Substitutions in an antibody against a phage tail assembly protein

The target is a phage tail assembly protein from Pasteurellaceae: MSNQAVETLKNLRVYTTYQLKHPVDLADGTRLTEINLRRLKGKDLGDFEEKRLDSKHEYQMVKFFVNRLSNLTFEDIDELDGIDINGLTVLIVDLLLEGKPKASES

The starting antibody Fv, with heavy and light chains each numbered sequentially: VH: QITLKESGPTLVKPTQTLTLTCTFSGFSLSTSDYAVSWIRQPPGKALEWLASIFSDDEKDNNPSLKSRLTVTKDTSKNQVVLTMTNMDPVDTATYYCARMDHRNYRGNIFDIWGQGTLVTVSS VL: DIQMTQSPSSLSTSVGDRVTITCRASQDVIVYLAWYQQKPGKAPKLLIYAAKYLQSGVASRFSGSGSGTDFTFTISSLQPEDVATYFCQQSGGDPLTFGQGTKLEIK

Here is the predicted structure of the unmutated complex.
């Protein structure tokens, strides 16, 4: 299936969406403007723990979860703008900390 | 209960070497979740991170002080030792050891601090 | 080094008032920003990590927000025990650096 067809089918499982500030043209000829992510599952966390990564491996963490939770390849992720990698990091950190007490604004 | 405590001299003369010991309890440096760090605070000034030592014996030093700092650990005694050479009056500060949570997404934060020890450098 | 600029440097306000302190990083630190409280003669106490998450045991009147370079710390209703100096700390880049601090007093 094309990336567009897969993205349409995945909308039933989409938990959150990241809008790219800098869209990219993927190797398959499609233009990526957003990344749809599903919810984390226990297997995703377990598989990540087996990698034994720490704070020195932030980009590896981001690549792991974006690849696992979306339809992007590692090569696709490597083509994203640095500003968008930082934005995805924010979103991934929020997903990993979901359920922890947040300090609400106001 | 998790505690850290700094010990060592409170008065050092210029050019001498400072050696401070951090003794901690309630956690171990045998796991990859935590590190022990040294942070100092000159009177009335901002905190300055000095060095961290990790469970795998990796160390990070503040580049501005790297040639002057040595950090070592003795995991069997739950101790970390900071050595700082060629002390100068500008190095007068309260020296803290702290536990650093260095897991991903937690962001290298200092969740437990020792009480601190004031080190004065003067002739 | 990533410089952390806090604003204001000092603040005097009344019990029950909303307090807002800002922290600006000279480079993008993503969400790797923490807030500490330091009372005179004491070690700092961690309040907020990853920009907006409460450390265990910290009162819910403390909050944080922001990402990238601009971060805000808020006390929703100032209490007498909140008199302290507040610091931000980044860990988005090496070396780890702290803001100069904001001294908070009660009128």
């Amino acid at each position: 299936m094309s990336n567009q067809a897969v993205e349409t089918l995945k909308n039933l499982r989409v938990y959150t969406t990241y809008q790219l500030k800098h869209p990219v043209d993927l190797a398959d000829g499609t233009r990526l403007t957003e990344i749809n992510l599903r919810r984390l599952k226990g297997k995703d966390l377990g598989d990540f723990e087996e990698k034994r990564l720490d704070s020195k491996h932030e980009y590896q963490m981001v690549k792991f979860f974006v690849n696992r939770l979306s339809n992007l390849t590692f090569e696709d992720i490597d083509e994203l703008d640095g500003i968008d990698i930082n934005g995805l990091t924010v979103l991934i950190v929020d997903l990993l900390l979901e359920g922890k007490p947040k300090a609400s604004e106001s | 209960q998790i505690t850290l405590k700094e010990s060592g001299p409170t008065l050092v003369k210029p050019t001498q070497t400072l050696t401070l010991t951090c003794t901690f309890s309630g956690f171990s440096l045998s796991t990859s979740d935590y590190a022990v760090s040294w942070i100092r605070q000159p009177p009335g000034k901002a905190l300055e991170w000095l060095a961290s030592i990790f469970s795998d014996d990796e160390k990070d030093n503040n580049p501005s002080l790297k040639s002057r700092l040595t950090v070592t650990k003795d995991t069997s005694k739950n101790q970390v030792v900071l050595t700082m050479t060629n002390m100068d009056p500008v190095d007068t500060a309260t020296y803290y050891c702290a536990r650093m949570d260095h897991r991903n997404y937690r962001g290298n934060i200092f969740d437990i601090w020792g009480q601190g020890t004031l080190v004065t450098v003067s002739s | 080094d990533i410089q952390m600029t806090q604003s204001p440097s000092s603040l005097s306000t009344s019990v029950g008032d909303r307090v807002t302190i800002t922290c600006r990083a000279s480079q993008d630190v993503i969400v790797y920003l923490a807030w500490y409280q330091q009372k005179p003669g004491k070690a700092p106490k961690l309040l907020i990590y990853a920009a907006k998450y409460l450390q265990s045991g910290v009162a819910s009147r403390f909050s944080g927000s922001g990402s990238g370079t601009d971060f805000t710390f808020t006390i929703s209703s100032l209490q007498p025990e909140d008199v302290a100096t507040y610091f931000c700390q980044q860990s988005g880049g090496d070396p780890l650096t702290f803001g100069q601090g904001t001294k908070l007093e009660i009128k």

All structures and outcomes here are computed by a model, so they are plausible predictions that no measurement has confirmed.

The first trial changes heavy asparagine 104 to proline in CDR-H3. The asparagine hydrogen-bonds to the backbone of target Asp54 and rests against Asp54, Ser55 and Met61. What does a ring do here?

Prediction: The variant outperforms the start in silico and becomes the reference, the design that later trials build on and are compared with. Proline gives up the hydrogen bond but meets target Phe48, Leu53, Asp54 and Met61, while heavy Tyr105 loses target Val93. The compact, nonpolar ring probably suits this partly hydrophobic patch and may steady the loop.

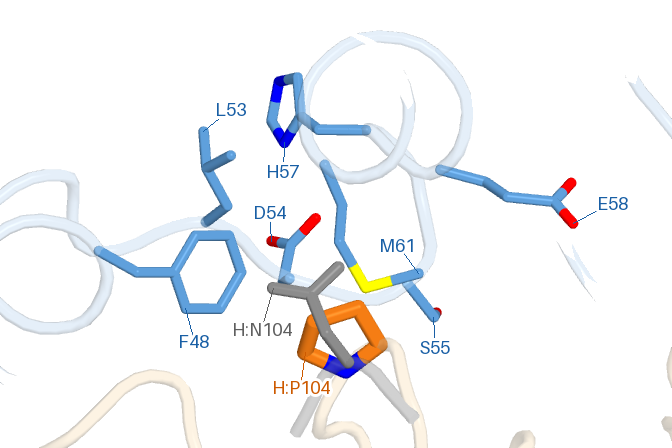
Heavy asparagine 104 (gray) to proline (orange), with target residues including Phe48, Leu53, Asp54 and Met61 in blue. Only one of the repeated predictions is pictured each time, with dashes for its possible hydrogen bonds; some don't hold up in repeat predictions, and the text doesn't count them.

What happens on changing both heavy aspartate 56 to serine and heavy arginine 106 to lysine? The aspartate, in CDR-H2, has no lasting target contact, and the arginine, in CDR-H3, only grazes target Leu97.

Prediction: The pair is predicted to be beneficial, and both substitutions are kept. Neither new residue settles against the target. Elsewhere, heavy Asp60 gains a salt bridge to target Lys56 and heavy Tyr105 reaches target Met61, though heavy Glu58 nears the like-charged target Asp54. Heavy His102 leaves target Lys56, and light Tyr32 loses a hydrogen bond to target Glu58. The benefit seems indirect and cannot be assigned to either substitution.

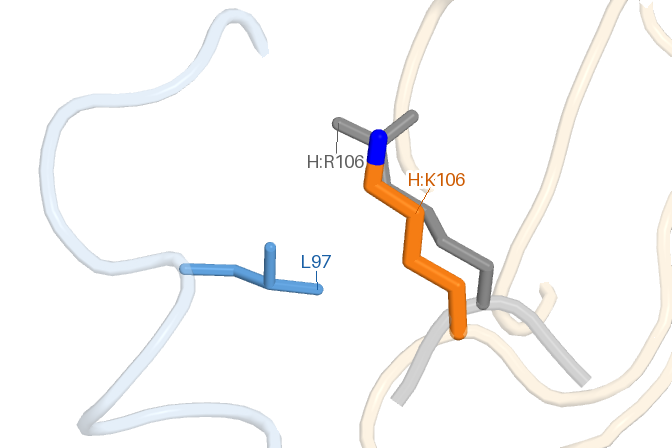
Heavy arginine 106 to lysine, beside target Leu97.

Heavy Asp33 in CDR-H1 has no stable partner on the target. Does changing this aspartate 33 to glutamate matter?

Prediction: Modelled affinity holds level, and the reference stays. The longer acid also finds no steady contact, which likely explains the result.

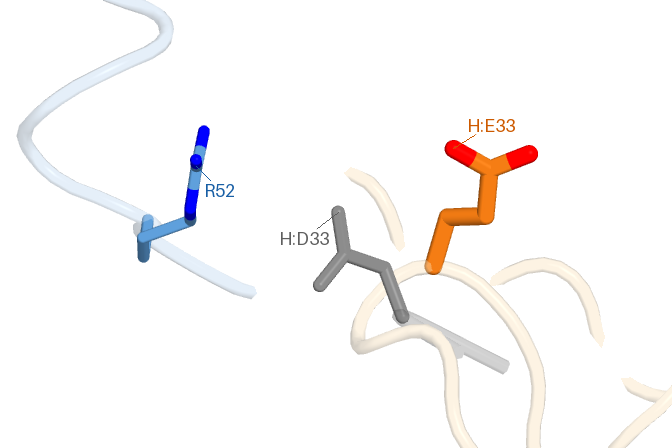
Heavy aspartate 33 to glutamate, with target Arg52.

What about light leucine 54 to isoleucine? This CDR-L2 leucine lies against target Pro101 and Ala103, sharing a backbone hydrogen bond with the proline.

Prediction: The substitution is neutral in silico and is set aside. Isoleucine keeps those contacts and adds target Lys102, while light Lys52 loses a backbone bond to target Ala103. An interaction made partly through the backbone may care little about side-chain shape.

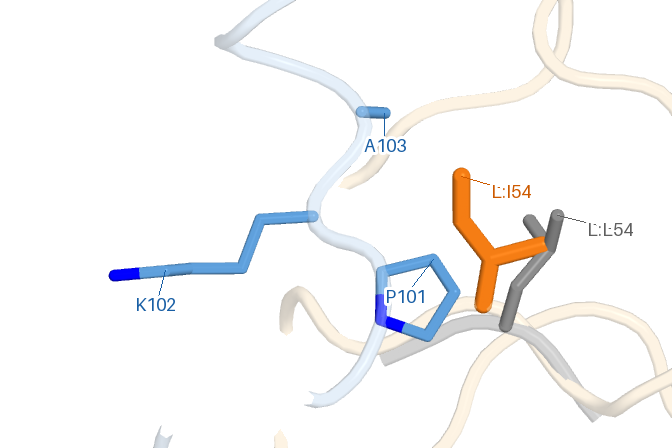
Light leucine 54 to isoleucine, alongside target Pro101, Lys102 and Ala103.

In the current reference, heavy Pro104 touches target Leu53, Asp54 and Met61. What follows from returning heavy proline 104 to asparagine?

Prediction: Computed affinity falls sharply, so proline stays. Asparagine recovers its hydrogen bond to the backbone of target Asp54 but lacks the Leu53 contact, and heavy Tyr105 parts from target Met61. That bond apparently cannot replace the ring's fit and its restraint on the loop.

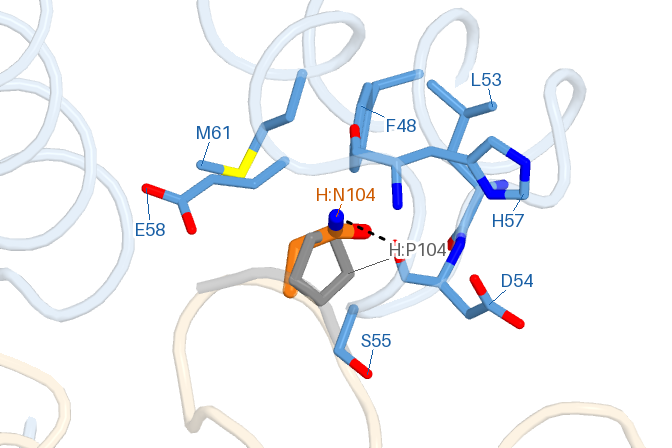
Heavy proline 104 to asparagine, among target Leu53, Asp54 and Met61.

Changing heavy aspartate 33 to serine removes a charge from a residue with no regular target contact. How does this trial fare?

Prediction: The change is predicted to be neutral and is not kept. Serine is no more engaged than either acid, suggesting that neither length nor charge counts for much here.

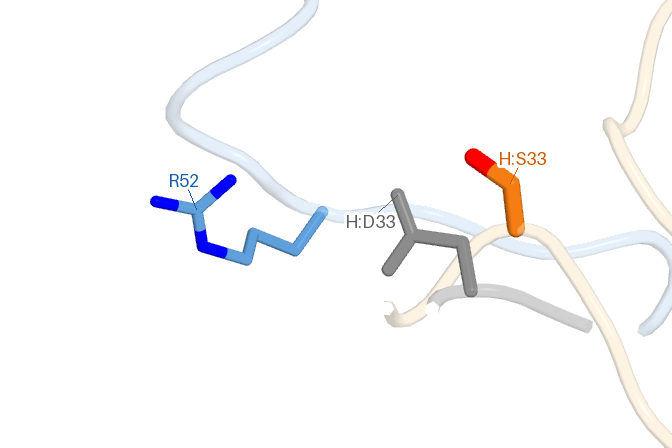
Heavy aspartate 33 to serine, with target Arg52.

What comes of changing heavy proline 104 to serine, which puts a small polar group where the ring meets target Leu53, Asp54 and Met61?

Prediction: Serine underperforms in silico, leaving the reference in place. It touches target Asp54 and Met61 but misses Leu53. Less nonpolar surface and a freer backbone are both plausible costs.

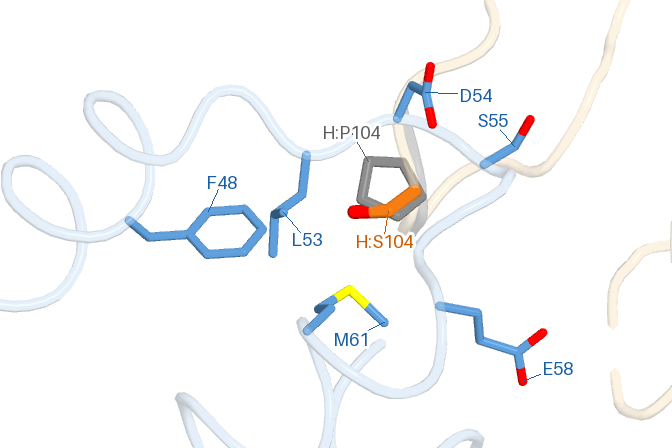
Heavy proline 104 to serine, near target Leu53, Asp54 and Met61.

Light Gly92 in CDR-L3 makes no consistent contact with the target. What is the effect of changing this glycine 92 to tyrosine?

Prediction: Predicted affinity rises, and the tyrosine joins the reference. It merely brushes target Glu58, so the contacts do not explain the gain. Replacing a flexible glycine might help organize the loop.

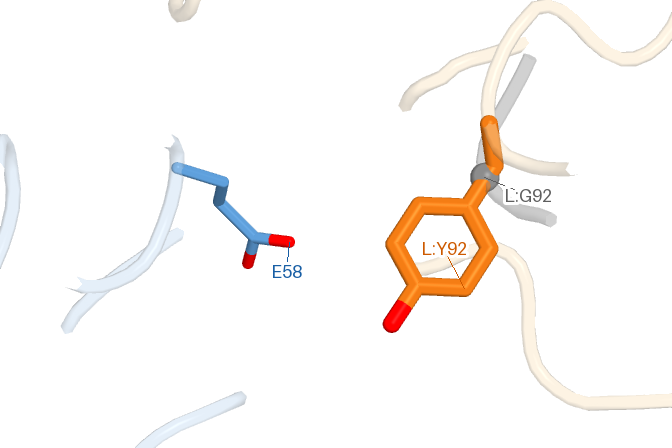
Light glycine 92 to tyrosine, near target Glu58.

In this reference, light Leu54 leans on target Ala103. Does changing light leucine 54 to serine make a difference?

Prediction: The two perform about equally in silico, and leucine remains. Serine touches target Pro101 and Ala103 and forms a backbone hydrogen bond with the proline. As with isoleucine, the side chain's identity appears unimportant.

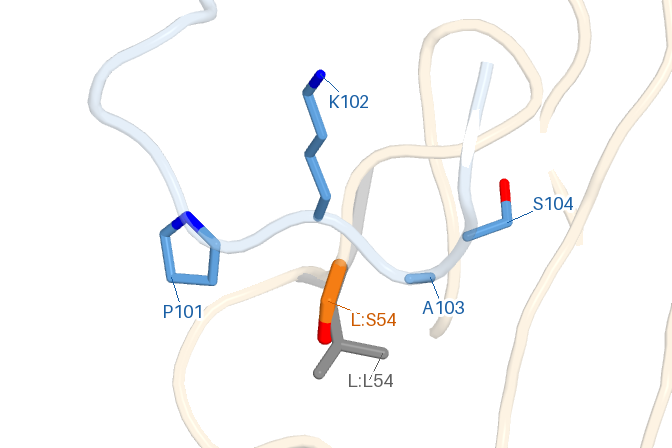
Light leucine 54 to serine, beside target Pro101 through Ser104.

Next door, light Tyr53 hydrogen-bonds to target Asp94 and sits against Leu97 on the same target helix. What does changing light tyrosine 53 to arginine do?

Prediction: It is predicted to be deleterious and is dropped. Arginine forms a salt bridge with target Asp94, bonds to its backbone and still touches Leu97, while heavy Tyr105 gains target Lys100. These contacts do not account for the decline. Perhaps a flat ring covers the leucine better, and the salt bridge scarcely repays the cost of shedding water.

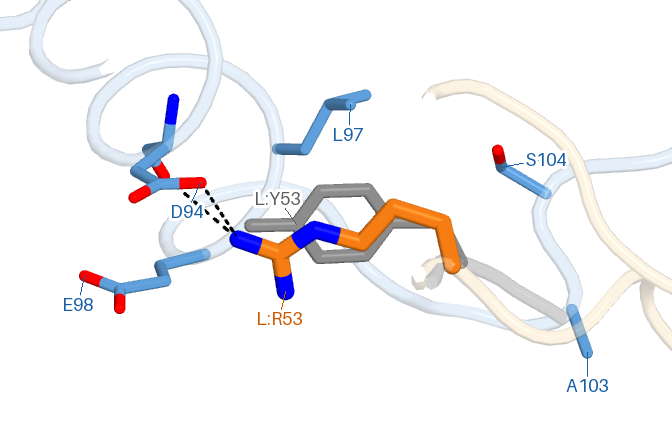
Light tyrosine 53 to arginine, with target Asp94 and Leu97.

Heavy Pro104 now nestles against target Phe48, Leu53, Asp54 and Met61. How does changing this proline 104 to isoleucine, another nonpolar residue, turn out?

Prediction: The variant underperforms by a wide margin in silico and is discarded. Isoleucine loses target Leu53 while keeping the others and adding Ser55, His57 and Glu58. Light Tyr32 gains target Val93, but heavy His102 loses both target Asp54 and its backbone bond to Ser55, and heavy Tyr105 loses target Met61. The branched side chain probably unsettles its loop neighbours, so hydrophobicity alone seems insufficient.

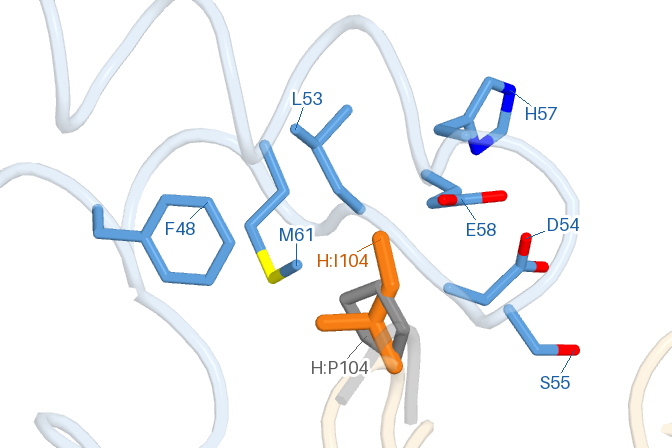
Heavy proline 104 to isoleucine, among target Phe48, Leu53, Ser55 and Met61.

What if a trial changes light tyrosine 32 to asparagine and light tyrosine 92 to alanine? The first, in CDR-L1, lies against target Glu58 and Thr89, and the second just skims that glutamate.

Prediction: Predicted affinity falls steeply, and both tyrosines stay. The asparagine hydrogen-bonds to target Glu58 but no longer reaches Thr89, and the alanine has no steady contact. Lost aromatic bulk is a likely cause, though each position's share is unknown.

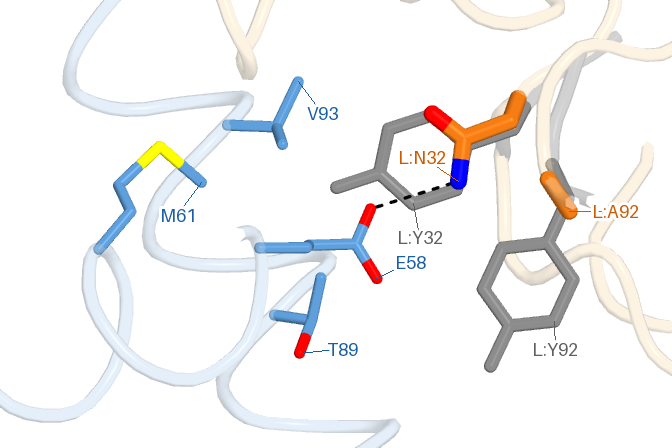
Light tyrosine 32 to asparagine and tyrosine 92 to alanine, with target Glu58 and Thr89.

In CDR-L1, light Val31 touches target Val90 and Val93, and light Tyr32 touches target Glu58 and Thr89. What results from changing light valine 31 to tyrosine along with light tyrosine 32 to arginine?

Prediction: Together they are predicted to be deleterious, and neither is adopted. The new tyrosine hydrogen-bonds to target Glu58 and contacts Thr89 and Val93. The arginine forms a salt bridge with that same glutamate and bonds to the backbone of target Ser55. However, light Asp28 loses its hydrogen bond to target Asn86, light Ile30 leaves target Thr89, and heavy Tyr105 leaves target Met61. The new polar links may come at the expense of the surrounding fit.

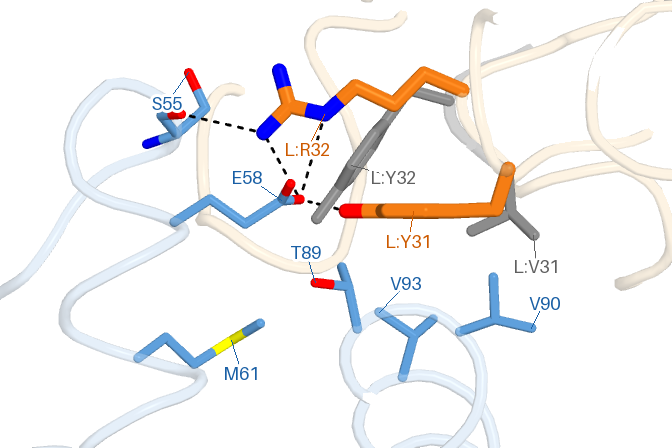
Light valine 31 to tyrosine and tyrosine 32 to arginine, with target Ser55, Glu58, Thr89 and Val93.

How does heavy histidine 102 to proline combine with heavy proline 104 to isoleucine? The histidine rests on target Asp54 and bonds backbone to backbone with Ser55, while the existing proline meets target Phe48, Leu53, Asp54 and Met61.

Prediction: A large fall in modelled affinity leaves the reference unchanged. Heavy Pro102 hardly reaches target Ser55, and the backbone bond is gone, possibly because proline has no amide hydrogen. Heavy Ile104 contacts target Phe48, Asp54, Ser55 and Met61, and heavy Tyr105 again loses that methionine. Isoleucine alone is already very costly, so the effect of position 102 is unclear.

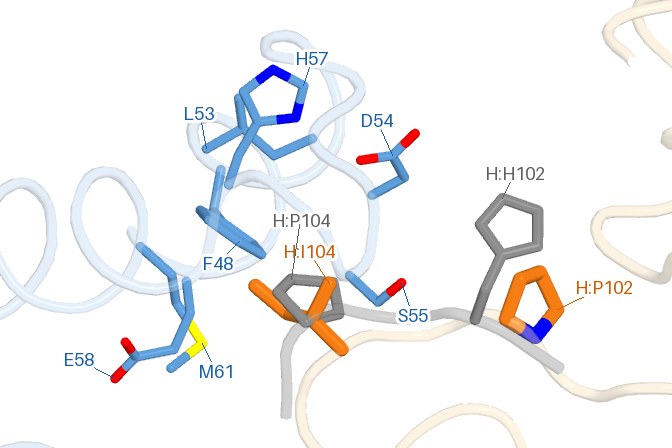
Heavy histidine 102 to proline and proline 104 to isoleucine, with target Phe48, Asp54, Ser55 and Met61.

With light Tyr92 now present, what does heavy proline 104 to serine do at the patch formed by target Phe48, Leu53, Asp54 and Met61?

Prediction: Serine again underperforms in silico and is not retained. It touches target Leu53, Asp54 and Met61 and makes a backbone bond to the leucine, while heavy Tyr105 takes over target Phe48. Since the leucine contact survives this time, proline's advantage probably also involves its shape and rigidity.

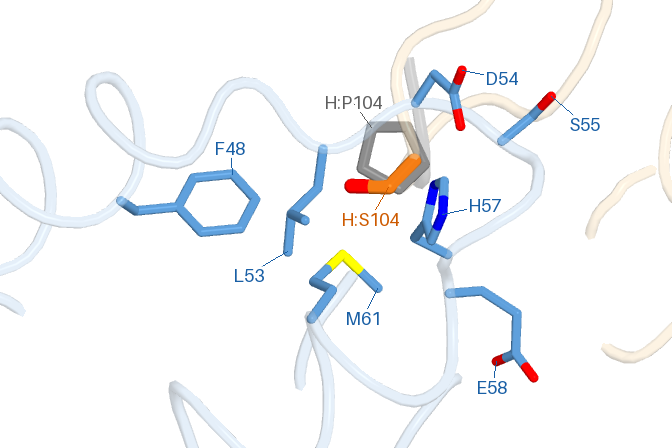
Heavy proline 104 to serine, among target Phe48, Leu53, Asp54 and Met61.

The best design overall carries heavy aspartate 56 to serine, heavy asparagine 104 to proline, heavy arginine 106 to lysine and light glycine 92 to tyrosine. It far outperforms the start in silico, and its interface is predicted with moderate confidence.

Its sequence: VH: QITLKESGPTLVKPTQTLTLTCTFSGFSLSTSDYAVSWIRQPPGKALEWLASIFSSDEKDNNPSLKSRLTVTKDTSKNQVVLTMTNMDPVDTATYYCARMDHRPYKGNIFDIWGQGTLVTVSS VL: DIQMTQSPSSLSTSVGDRVTITCRASQDVIVYLAWYQQKPGKAPKLLIYAAKYLQSGVASRFSGSGSGTDFTFTISSLQPEDVATYFCQQSYGDPLTFGQGTKLEIK

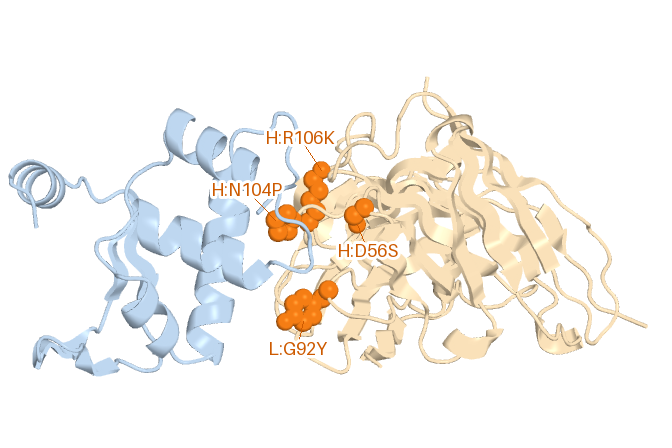
The final complex, with the target pale blue, the antibody pale orange and side chains that differ from the start as orange spheres.

Against this target, the predictions favor a compact, rigid proline at heavy 104, facing target Phe48, Leu53, Asp54 and Met61. Around it, heavy His102 and Asn108 hydrogen-bond to target Ser55, the aromatic heavy Tyr105 covers target Met61, Val93, Leu96 and Leu97, and the acidic heavy Glu58 and Asp60 pair with target Lys56. Heavy Ser56 and Lys106 are favored as a pair.

On the light chain, the modelled interface uses aliphatic residues at 30 and 31 and tyrosines at 32, 49 and 53 along the target's helical surface from Asn86 to Leu97. Light Asp28 and Lys52 supply polar partners for target Asn86 and Asp94, and tyrosine is preferred to glycine at light 92. Heavy 33 and light 54 tolerate the substitutions tried. The predictions argue against asparagine, serine or isoleucine at heavy 104, and against trading the light chain's aromatic packing for extra hydrogen bonds or salt bridges.